# Substitutions in a nanobody against an Alphaproteobacteria toxin

Target, a toxin from Alphaproteobacteria: MPAPEKQRYRLTPKALGDLEEIWRYSAETWSSDQADIYIDELSHLFETIAVSPDMARERTEFTPPVRIHPHRSHLIVYTMERDEVIILRLLGGAQNWQAILSALD

Starting nanobody, numbered sequentially along the chain: QVQLQESGGGLVQAGGSLRLSCAASERLSLRMVVGWFRQGPGKEREFAAAIIWFLKLTYYADSVKGRFTISRDNDKNTVYLQMNSLKPDDTAVYYCAAQEADDTSEVFDTKRKIYWGQGTQVTVSS

Computed backbone of the complex, before any changes:
């Protein structure tokens, strides 16, 4: 069996920070076990996005353009570079996410 | 300041197995990369394996893929390296290493601080 290919997605420092906040909120609200389960769920979603990155349309109203995939109470904000999906942010649906994404410039 | 303590090294016959442990002095953040480097006789220290704590993203050097498995135990704040099908060329001092990830594209950026353990000797006899 040939060696596994490189992962086709990565998380930016801001996305990693967002993920830590999601874990902390989930752990405080429910439990550490539930927080771990949700992080695993998000991990599998990132793999799904990497296989089919066009599942969300490109939003050209933002600069640079991004793709946004909703999952539960969060928005997975990502873009593509070559053959790599880049997870830019993981934002709450109740946050002012349009303002946050417009500040990317 | 993170302090790392390795254990589990020793002498083993070729084809055998060993499990190394690396216990961290404090609970690791989600961003923490923990892994293993090794330094064989007369060689430079080289990357072997790494895991990003909660994402379960693992990385392996080509020389150990399929033989070594990295894993972690949340309750014990510990990372393990299961080494199977050991060869004499695997003889080395194995160092646990930790670094806060900047992103997930590469693990262990040598331009930033890496926290090192003291090392544990693994000797594989033929």
């Amino acid at each position: 069996m040939p060696a596994p290919e490189k992962q086709r997605y990565r998380l930016t420092p801001k996305a990693l920070g967002d993920l830590e906040e999601i874990w902390r909120y989930s752990a405080e609200t429910w439990s550490s076990d539930q927080a771990d389960i949700y992080i695993d769920e998000l991990s599998h979603l990132f793999e799904t996005i990497a296989v089919s990155p066009d599942m969300a349309r490109e939003r050209t109203e933002f600069t640079p353009p991004v793709r946004i995939h909703p999952h539960r109470s969060h928005l997975i904000v990502y873009t593509m570079e070559r053959d790599e999906v880049i997870i830019l942010r993981l934002l709450g649906g109740a946050q002012n996410w349009q303002a946050i994404l417009s500040a990317l410039d | 300041q993170v302090q790392l303590q390795e254990s589990g090294g020793g002498l083993v016959q070729a084809g055998g197995s060993l499990r190394l442990s690396c216990a961290a002095s404090e609970r690791l953040s989600l961003r923490m990369v923990v892994g293993w480097f090794r330094q064989g006789p007369g060689k430079e220290r080289e990357f072997a394996a790494a895991i990003i704590w909660f994402l379960k993203l693992t990385y392996y050097a080509d020389s150990v893929k399929g033989r070594f498995t990295i894993s972690r135990d949340n309750d014990k704040n510990t990372v393990y390296l299961q080494m199977n099908s050991l060869k004499p060329d695997d003889t080395a001092v194995y160092y646990c290493a930790a670094q806060e990830a900047d992103d997930t594209s590469e693990v262990f950026d040598t331009k930033r601080k890496i926290y090192w353990g003291q090392g544990t000797q693994v000797t594989v006899s033929s």

All structures and binding effects here are computed with a model rather than measured.

## Mutant 1: Leu30Val

Of the starting nanobody, which serves as the reference, and its Leu30Val mutant, the better predicted binder is the mutant. In the nanobody's CDR1 loop, Leu30 rests against toxin Leu19 and Glu20. Valine keeps both and adds toxin Trp23 and Ile39, so the shorter, branched side chain may let the loop settle closer. Nanobody Phe54 and Thr104 also gain contacts with toxin Asp36 and Arg10, respectively. This mutant becomes the reference.

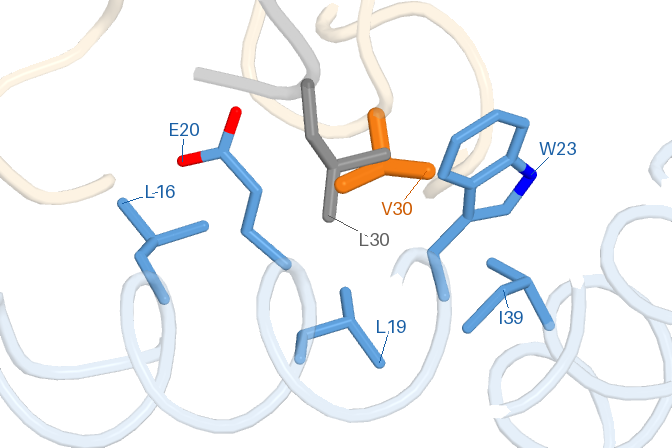
Leu30Val, with the old side chain gray, the new one orange, and toxin Leu16, Leu19, Glu20, Trp23 and Ile39 blue. Dashes in these pictures mark polar contacts in a single prediction; some don't hold up in repeat predictions, and the text doesn't count them.

## Mutant 2: Thr104Glu

Thr104Glu is predicted to be strongly unfavorable for binding. In CDR3, Thr104 lies against toxin Arg10 and Leu16 and hydrogen-bonds to the backbone of toxin Leu11 through both its hydroxyl and its main chain. The longer, charged glutamate may fit poorly in this setting, but the mutant cannot be placed reliably, so its contacts are unknown.

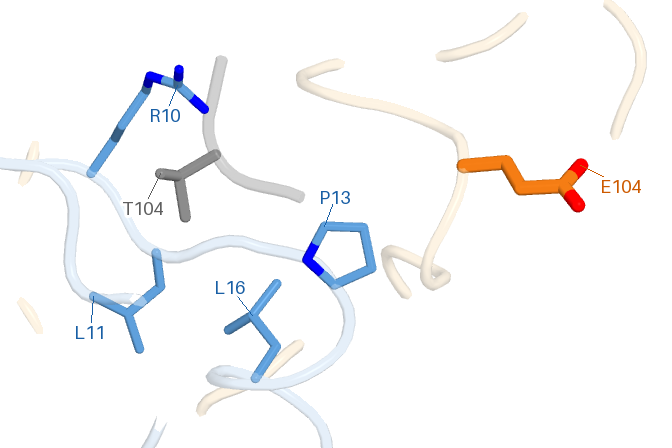
Thr104Glu laid onto the reference pose, beside toxin Arg10, Leu11, Pro13 and Leu16.

## Mutant 3: Thr104Met

Against the reference, Thr104Met is computed to bind worse. Methionine touches toxin Arg10, Leu11 and Leu16 but makes neither hydrogen bond, suggesting that nonpolar bulk is a poor exchange. Other contacts also disappear, including the salt bridge from nanobody Arg27 to toxin Asp36.

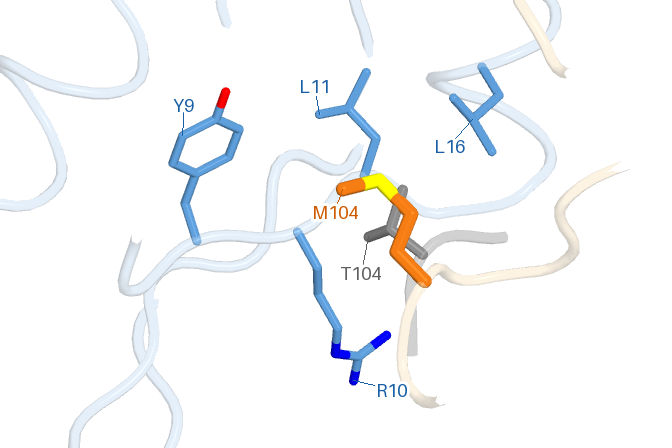
Thr104Met with toxin Tyr9, Arg10, Leu11 and Leu16.

## Mutant 4: Ser105Ile

Between the reference and Ser105Ile, the better predicted binder is by far the reference. Ser105 in CDR3 sits against toxin Arg10. A branched hydrophobic residue might crowd this polar spot, although there is no dependable structure of the mutant complex to confirm it.

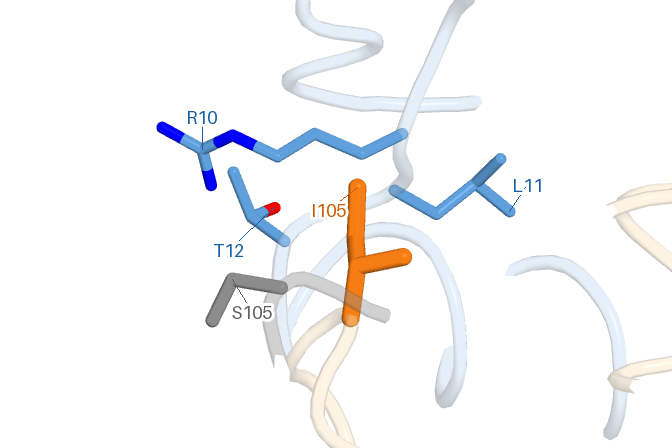
Ser105Ile laid onto the reference pose, beside toxin Arg10, Leu11 and Thr12.

## Mutant 5: Arg31Tyr

The predicted effect of Arg31Tyr is unfavorable. Arg31 in CDR1 contacts toxin Leu16 and forms a salt bridge with toxin Glu20. Tyrosine retains only the leucine contact, and nanobody Val30 loses toxin Ile39. The rigid ring may disturb how the loop sits.

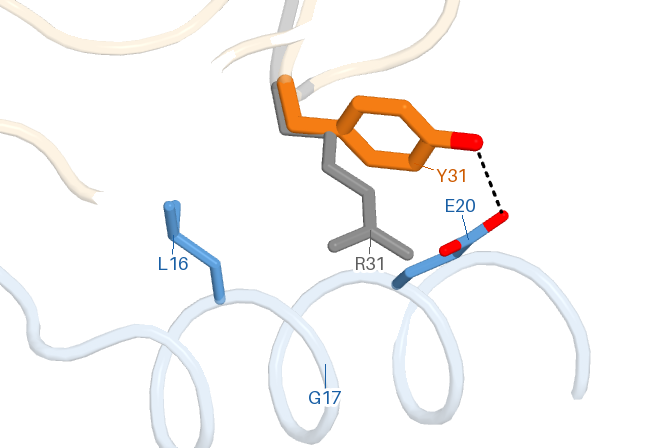
Arg31Tyr with toxin Leu16, Gly17 and Glu20.

## Mutant 6: Asp102Ser

Compared with the reference, Asp102Ser is expected to bind about equally, and it is not adopted. Either residue at this CDR3 position only grazes toxin Pro13 and Leu16, so the charge seems to matter little. Nanobody Val30 loses toxin Ile39 at no evident cost.

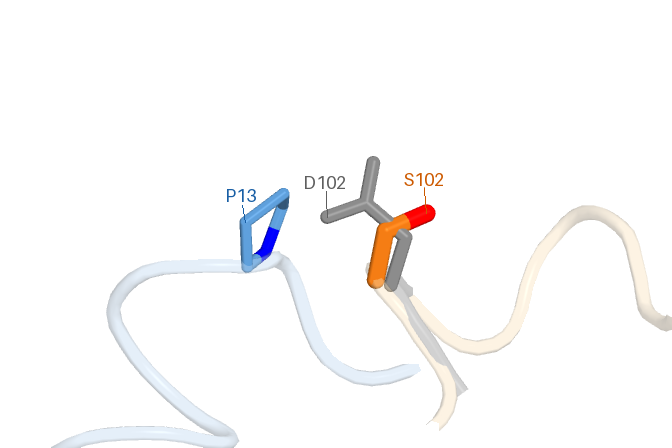
Asp102Ser beside toxin Pro13.

## Mutant 7: Arg31Gly

Of the reference and Arg31Gly, neither is predicted to bind better, so arginine stays. Glycine gives up the salt bridge and hardly reaches toxin Leu16 or Glu20. The bridge therefore appears dispensable, and tyrosine's penalty more likely comes from its shape than from the missing charge.

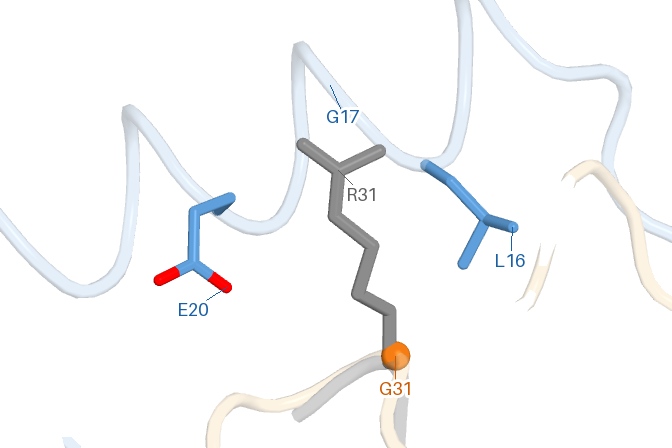
Arg31Gly with toxin Leu16, Gly17 and Glu20.

## Mutant 8: Ser29Gly + Ala101Ile + Asp102Ser

Ser29Gly + Ala101Ile + Asp102Ser is predicted to favor binding. In CDR3, Ile101 presses against toxin Leu16, which alanine only brushed, while position 102 stays peripheral. In CDR1, Gly29 drops serine's faint contact with toxin Glu20. Nanobody Val30 loses toxin Ile39, and nanobody Thr104 loses toxin Arg10 and its main-chain bond to toxin Leu11.

Covering the toxin's leucine with a larger hydrophobic group could explain the gain, but neither Ala101Ile nor Ser29Gly is tested alone. All three substitutions enter the reference.

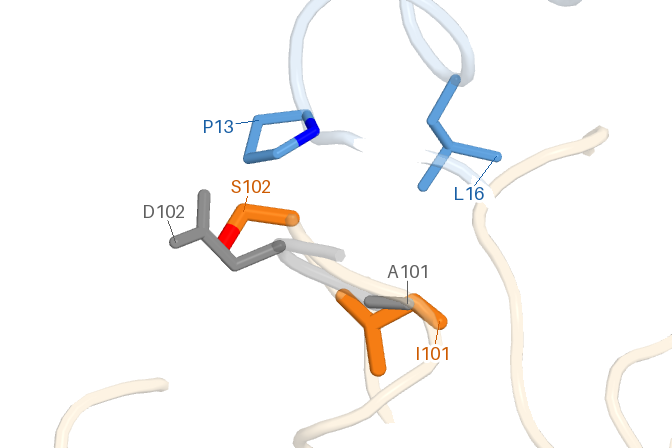
Ala101Ile and Asp102Ser with toxin Pro13 and Leu16.

## Mutant 9: Phe54Met

Set against the new reference, Phe54Met is computed to bind better and is carried forward. Both side chains at this CDR2 position contact toxin Asp36 and Ile39. Neighboring nanobody Leu55 gains toxin Ser43, while nanobody Phe47 leaves toxin Pro2 and nanobody Thr58 loses a backbone hydrogen bond to toxin Gln7. Flexible methionine may follow the helix surface more closely than a flat ring does.

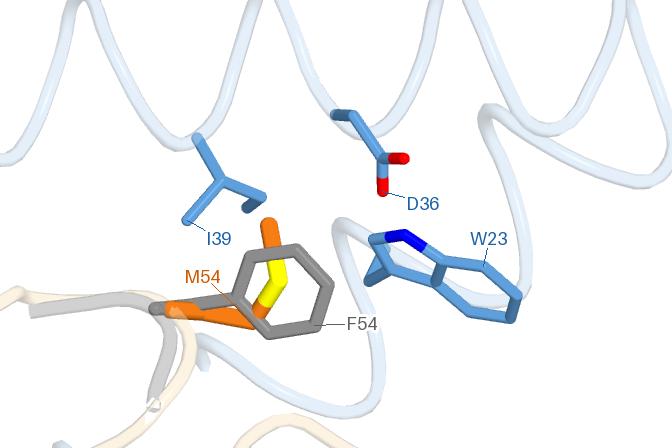
Phe54Met with toxin Trp23, Asp36 and Ile39.

## Mutant 10: Thr104Glu

Between the updated reference and its Thr104Glu mutant, the reference is much the better predicted binder. Threonine still hydrogen-bonds to the backbone of toxin Leu11, whereas glutamate finds no lasting partner. Losing that bond with nothing in return plausibly explains the drop.

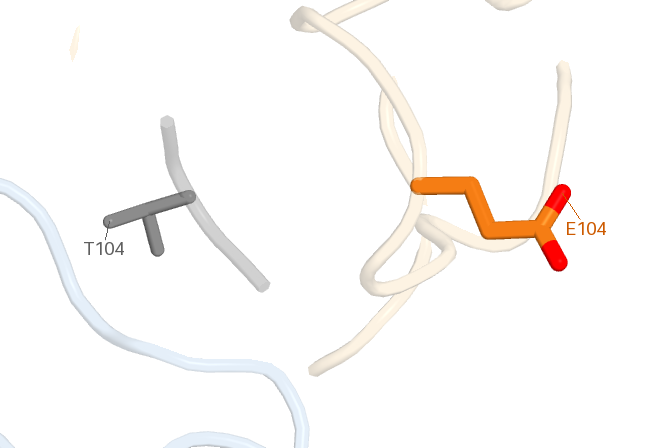
Thr104Glu, with the reference laid onto the mutant's pose and no toxin residue close enough to draw.

## Mutant 11: Glu100Asp + Thr104Glu + Ile114Thr

Glu100Asp + Thr104Glu + Ile114Thr, all in CDR3, is modelled as strongly unfavorable. Shortening Glu100 withdraws a negative charge from beside toxin Glu20, which should help in principle. However, Glu104 loses threonine's hydrogen bond and merely skims the toxin, while position 114 stays out of contact. Nanobody Arg31 and Met54 also lose toxin Leu16 and Ile39, respectively. Given its effect alone, Thr104Glu may be enough to explain the result.

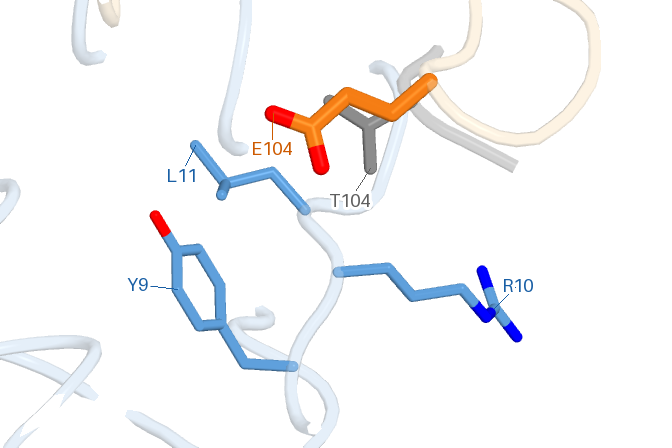
Thr104Glu with toxin Tyr9, Arg10 and Leu11.

## Mutant 12: Lys113Tyr

Relative to the reference, Lys113Tyr is predicted to bind worse. Neither residue at this CDR3 position holds a contact with the toxin, and nanobody Asp103 even gains a salt bridge to toxin Arg10. The contacts do not explain the decline.

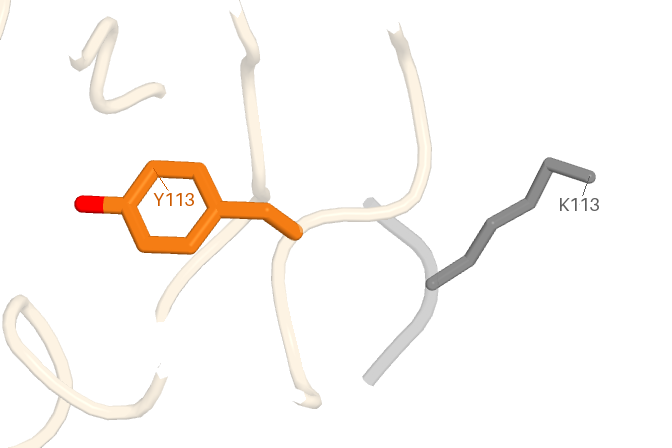
Lys113Tyr, with the reference laid onto the mutant's pose and no toxin residue close enough to draw.

## Mutant 13: Arg27Asn

Of the reference and Arg27Asn, the better predicted binder is the reference. Arg27 in CDR1 forms a salt bridge with toxin Asp36, while the shorter, neutral asparagine makes no stable contact. Unlike the bridge from nanobody Arg31, this charge pair appears to contribute.

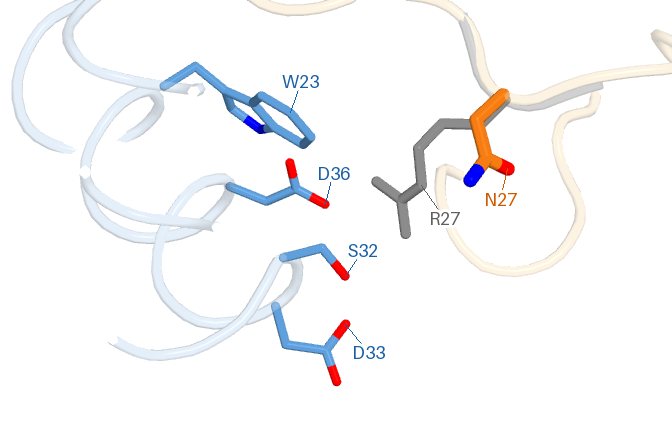
Arg27Asn with toxin Trp23, Ser32, Asp33 and Asp36.

## Mutant 14: Leu55Tyr

The computed effect of Leu55Tyr is strongly unfavorable. Leu55 in CDR2 nestles among toxin Leu11, Leu19, Ser43 and Phe46. This mostly hydrophobic pocket probably cannot accept a larger ring with a polar tip, although the mutant's placement is too uncertain to show a clash.

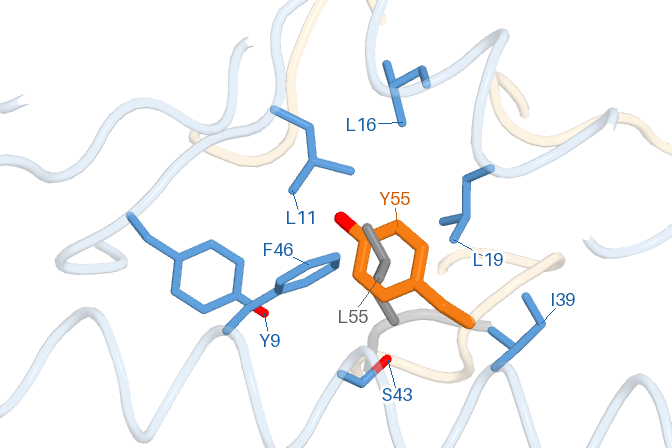
Leu55Tyr with toxin Tyr9, Leu11, Leu16, Leu19, Ile39, Ser43 and Phe46.

## Mutant 15: Ile114Thr

Against the reference, Ile114Thr is equivalent in predicted binding and is not retained. Neither side chain engages the toxin, which may be why this CDR3 position tolerates a more polar residue.

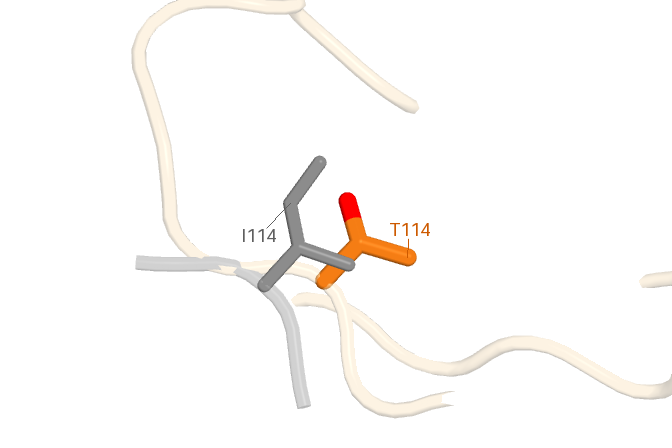
Ile114Thr, with no toxin residue close enough to draw.

## Mutant 16: Thr104Glu + Thr110Glu + Lys113Tyr

Between the reference and Thr104Glu + Thr110Glu + Lys113Tyr, neither is the better predicted binder, so the reference stands. In CDR3, Glu104 trades the hydrogen bond to toxin Leu11 for contact with toxin Arg10, while positions 110 and 113 remain unengaged. Nanobody Arg31 loses toxin Leu16.

Thr104Glu and Lys113Tyr are each unfavorable alone, so the effects do not simply add. The new arginine contact may compensate in part, but the contacts leave the recovery largely unexplained.

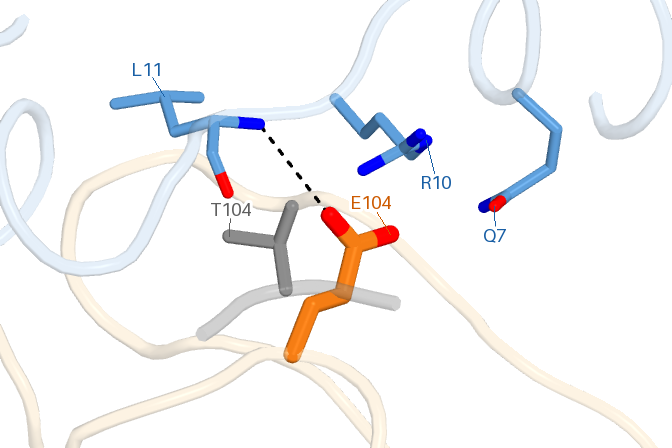
Thr104Glu with toxin Gln7, Arg10 and Leu11.

## Mutant 17: Arg112Lys

Arg112Lys has essentially no predicted effect on binding and is not adopted. The exchange preserves a positive charge at a CDR3 position where neither residue makes lasting contact with the toxin.

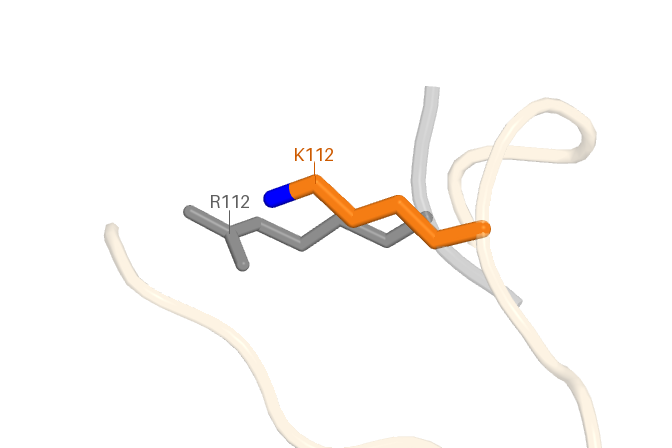
Arg112Lys, with no toxin residue close enough to draw.

## Mutant 18: Leu57Ile + Ser102Arg + Thr104Val

Compared with the reference, Leu57Ile + Ser102Arg + Thr104Val is expected to bind worse. In CDR2, residue 57 shifts from toxin Tyr9 to Gln7. In CDR3, Arg102 stays as peripheral as serine, and Val104, shaped like threonine but lacking its hydroxyl, loses the bond to toxin Leu11.

Nanobody Arg27, Phe47 and Thr58 gain contacts, but nanobody Leu55 loses toxin Leu11 and Ser43. The missing bond and looser pocket may outweigh the gains, though no single substitution can be held responsible.

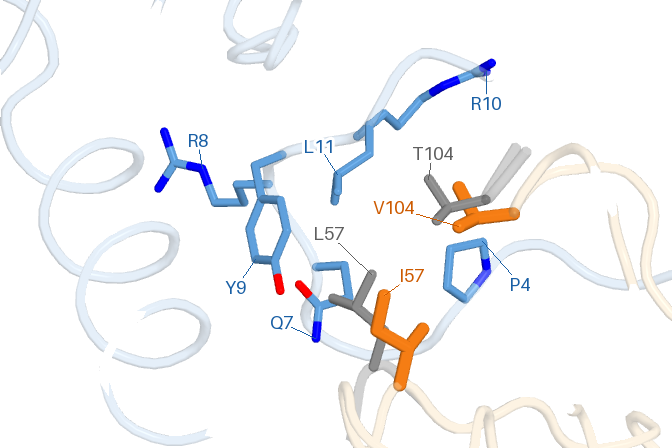
Leu57Ile and Thr104Val with toxin Pro4, Gln7, Arg8, Tyr9, Arg10 and Leu11.

## Ser29Gly + Leu30Val + Phe54Met + Ala101Ile + Asp102Ser

The best design overall is mutant 9, which carries these five substitutions. It is predicted to bind far better than the starting nanobody, with moderate confidence in the modelled interface.

Final sequence: QVQLQESGGGLVQAGGSLRLSCAASERLGVRMVVGWFRQGPGKEREFAAAIIWMLKLTYYADSVKGRFTISRDNDKNTVYLQMNSLKPDDTAVYYCAAQEISDTSEVFDTKRKIYWGQGTQVTVSS

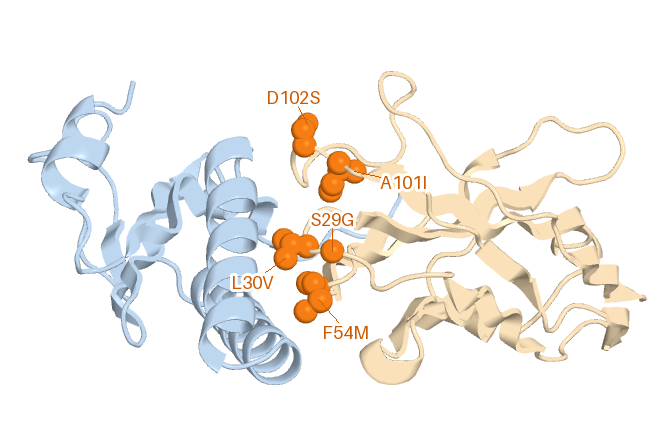
The final complex, with the toxin pale blue, the nanobody pale orange and the substituted side chains as orange spheres.

The predictions favor aliphatic side chains of modest size against the toxin's helices. On the nanobody, these are Leu55 in the pocket around toxin Leu19 and Phe46, Val30 beside toxin Leu19 and Trp23, and Met54 against toxin Ile39. Nanobody Ile101 is favored in combination with Gly29 and Ser102. Among polar contacts, the predictions support nanobody Arg27 opposite toxin Asp36 and the hydroxyl of nanobody Thr104 at the backbone of toxin Leu11. Nanobody Lys56 also pairs with toxin Asp40, but its contribution is untested.

On the same evidence, a binder should avoid tyrosine at 31 or 55 and isoleucine at 105. It should also keep Thr104 and Lys113, whose replacement is tolerated in only one combination. Its positions 102, 112 and 114, which have little or no contact with the toxin, appear to leave more room for change.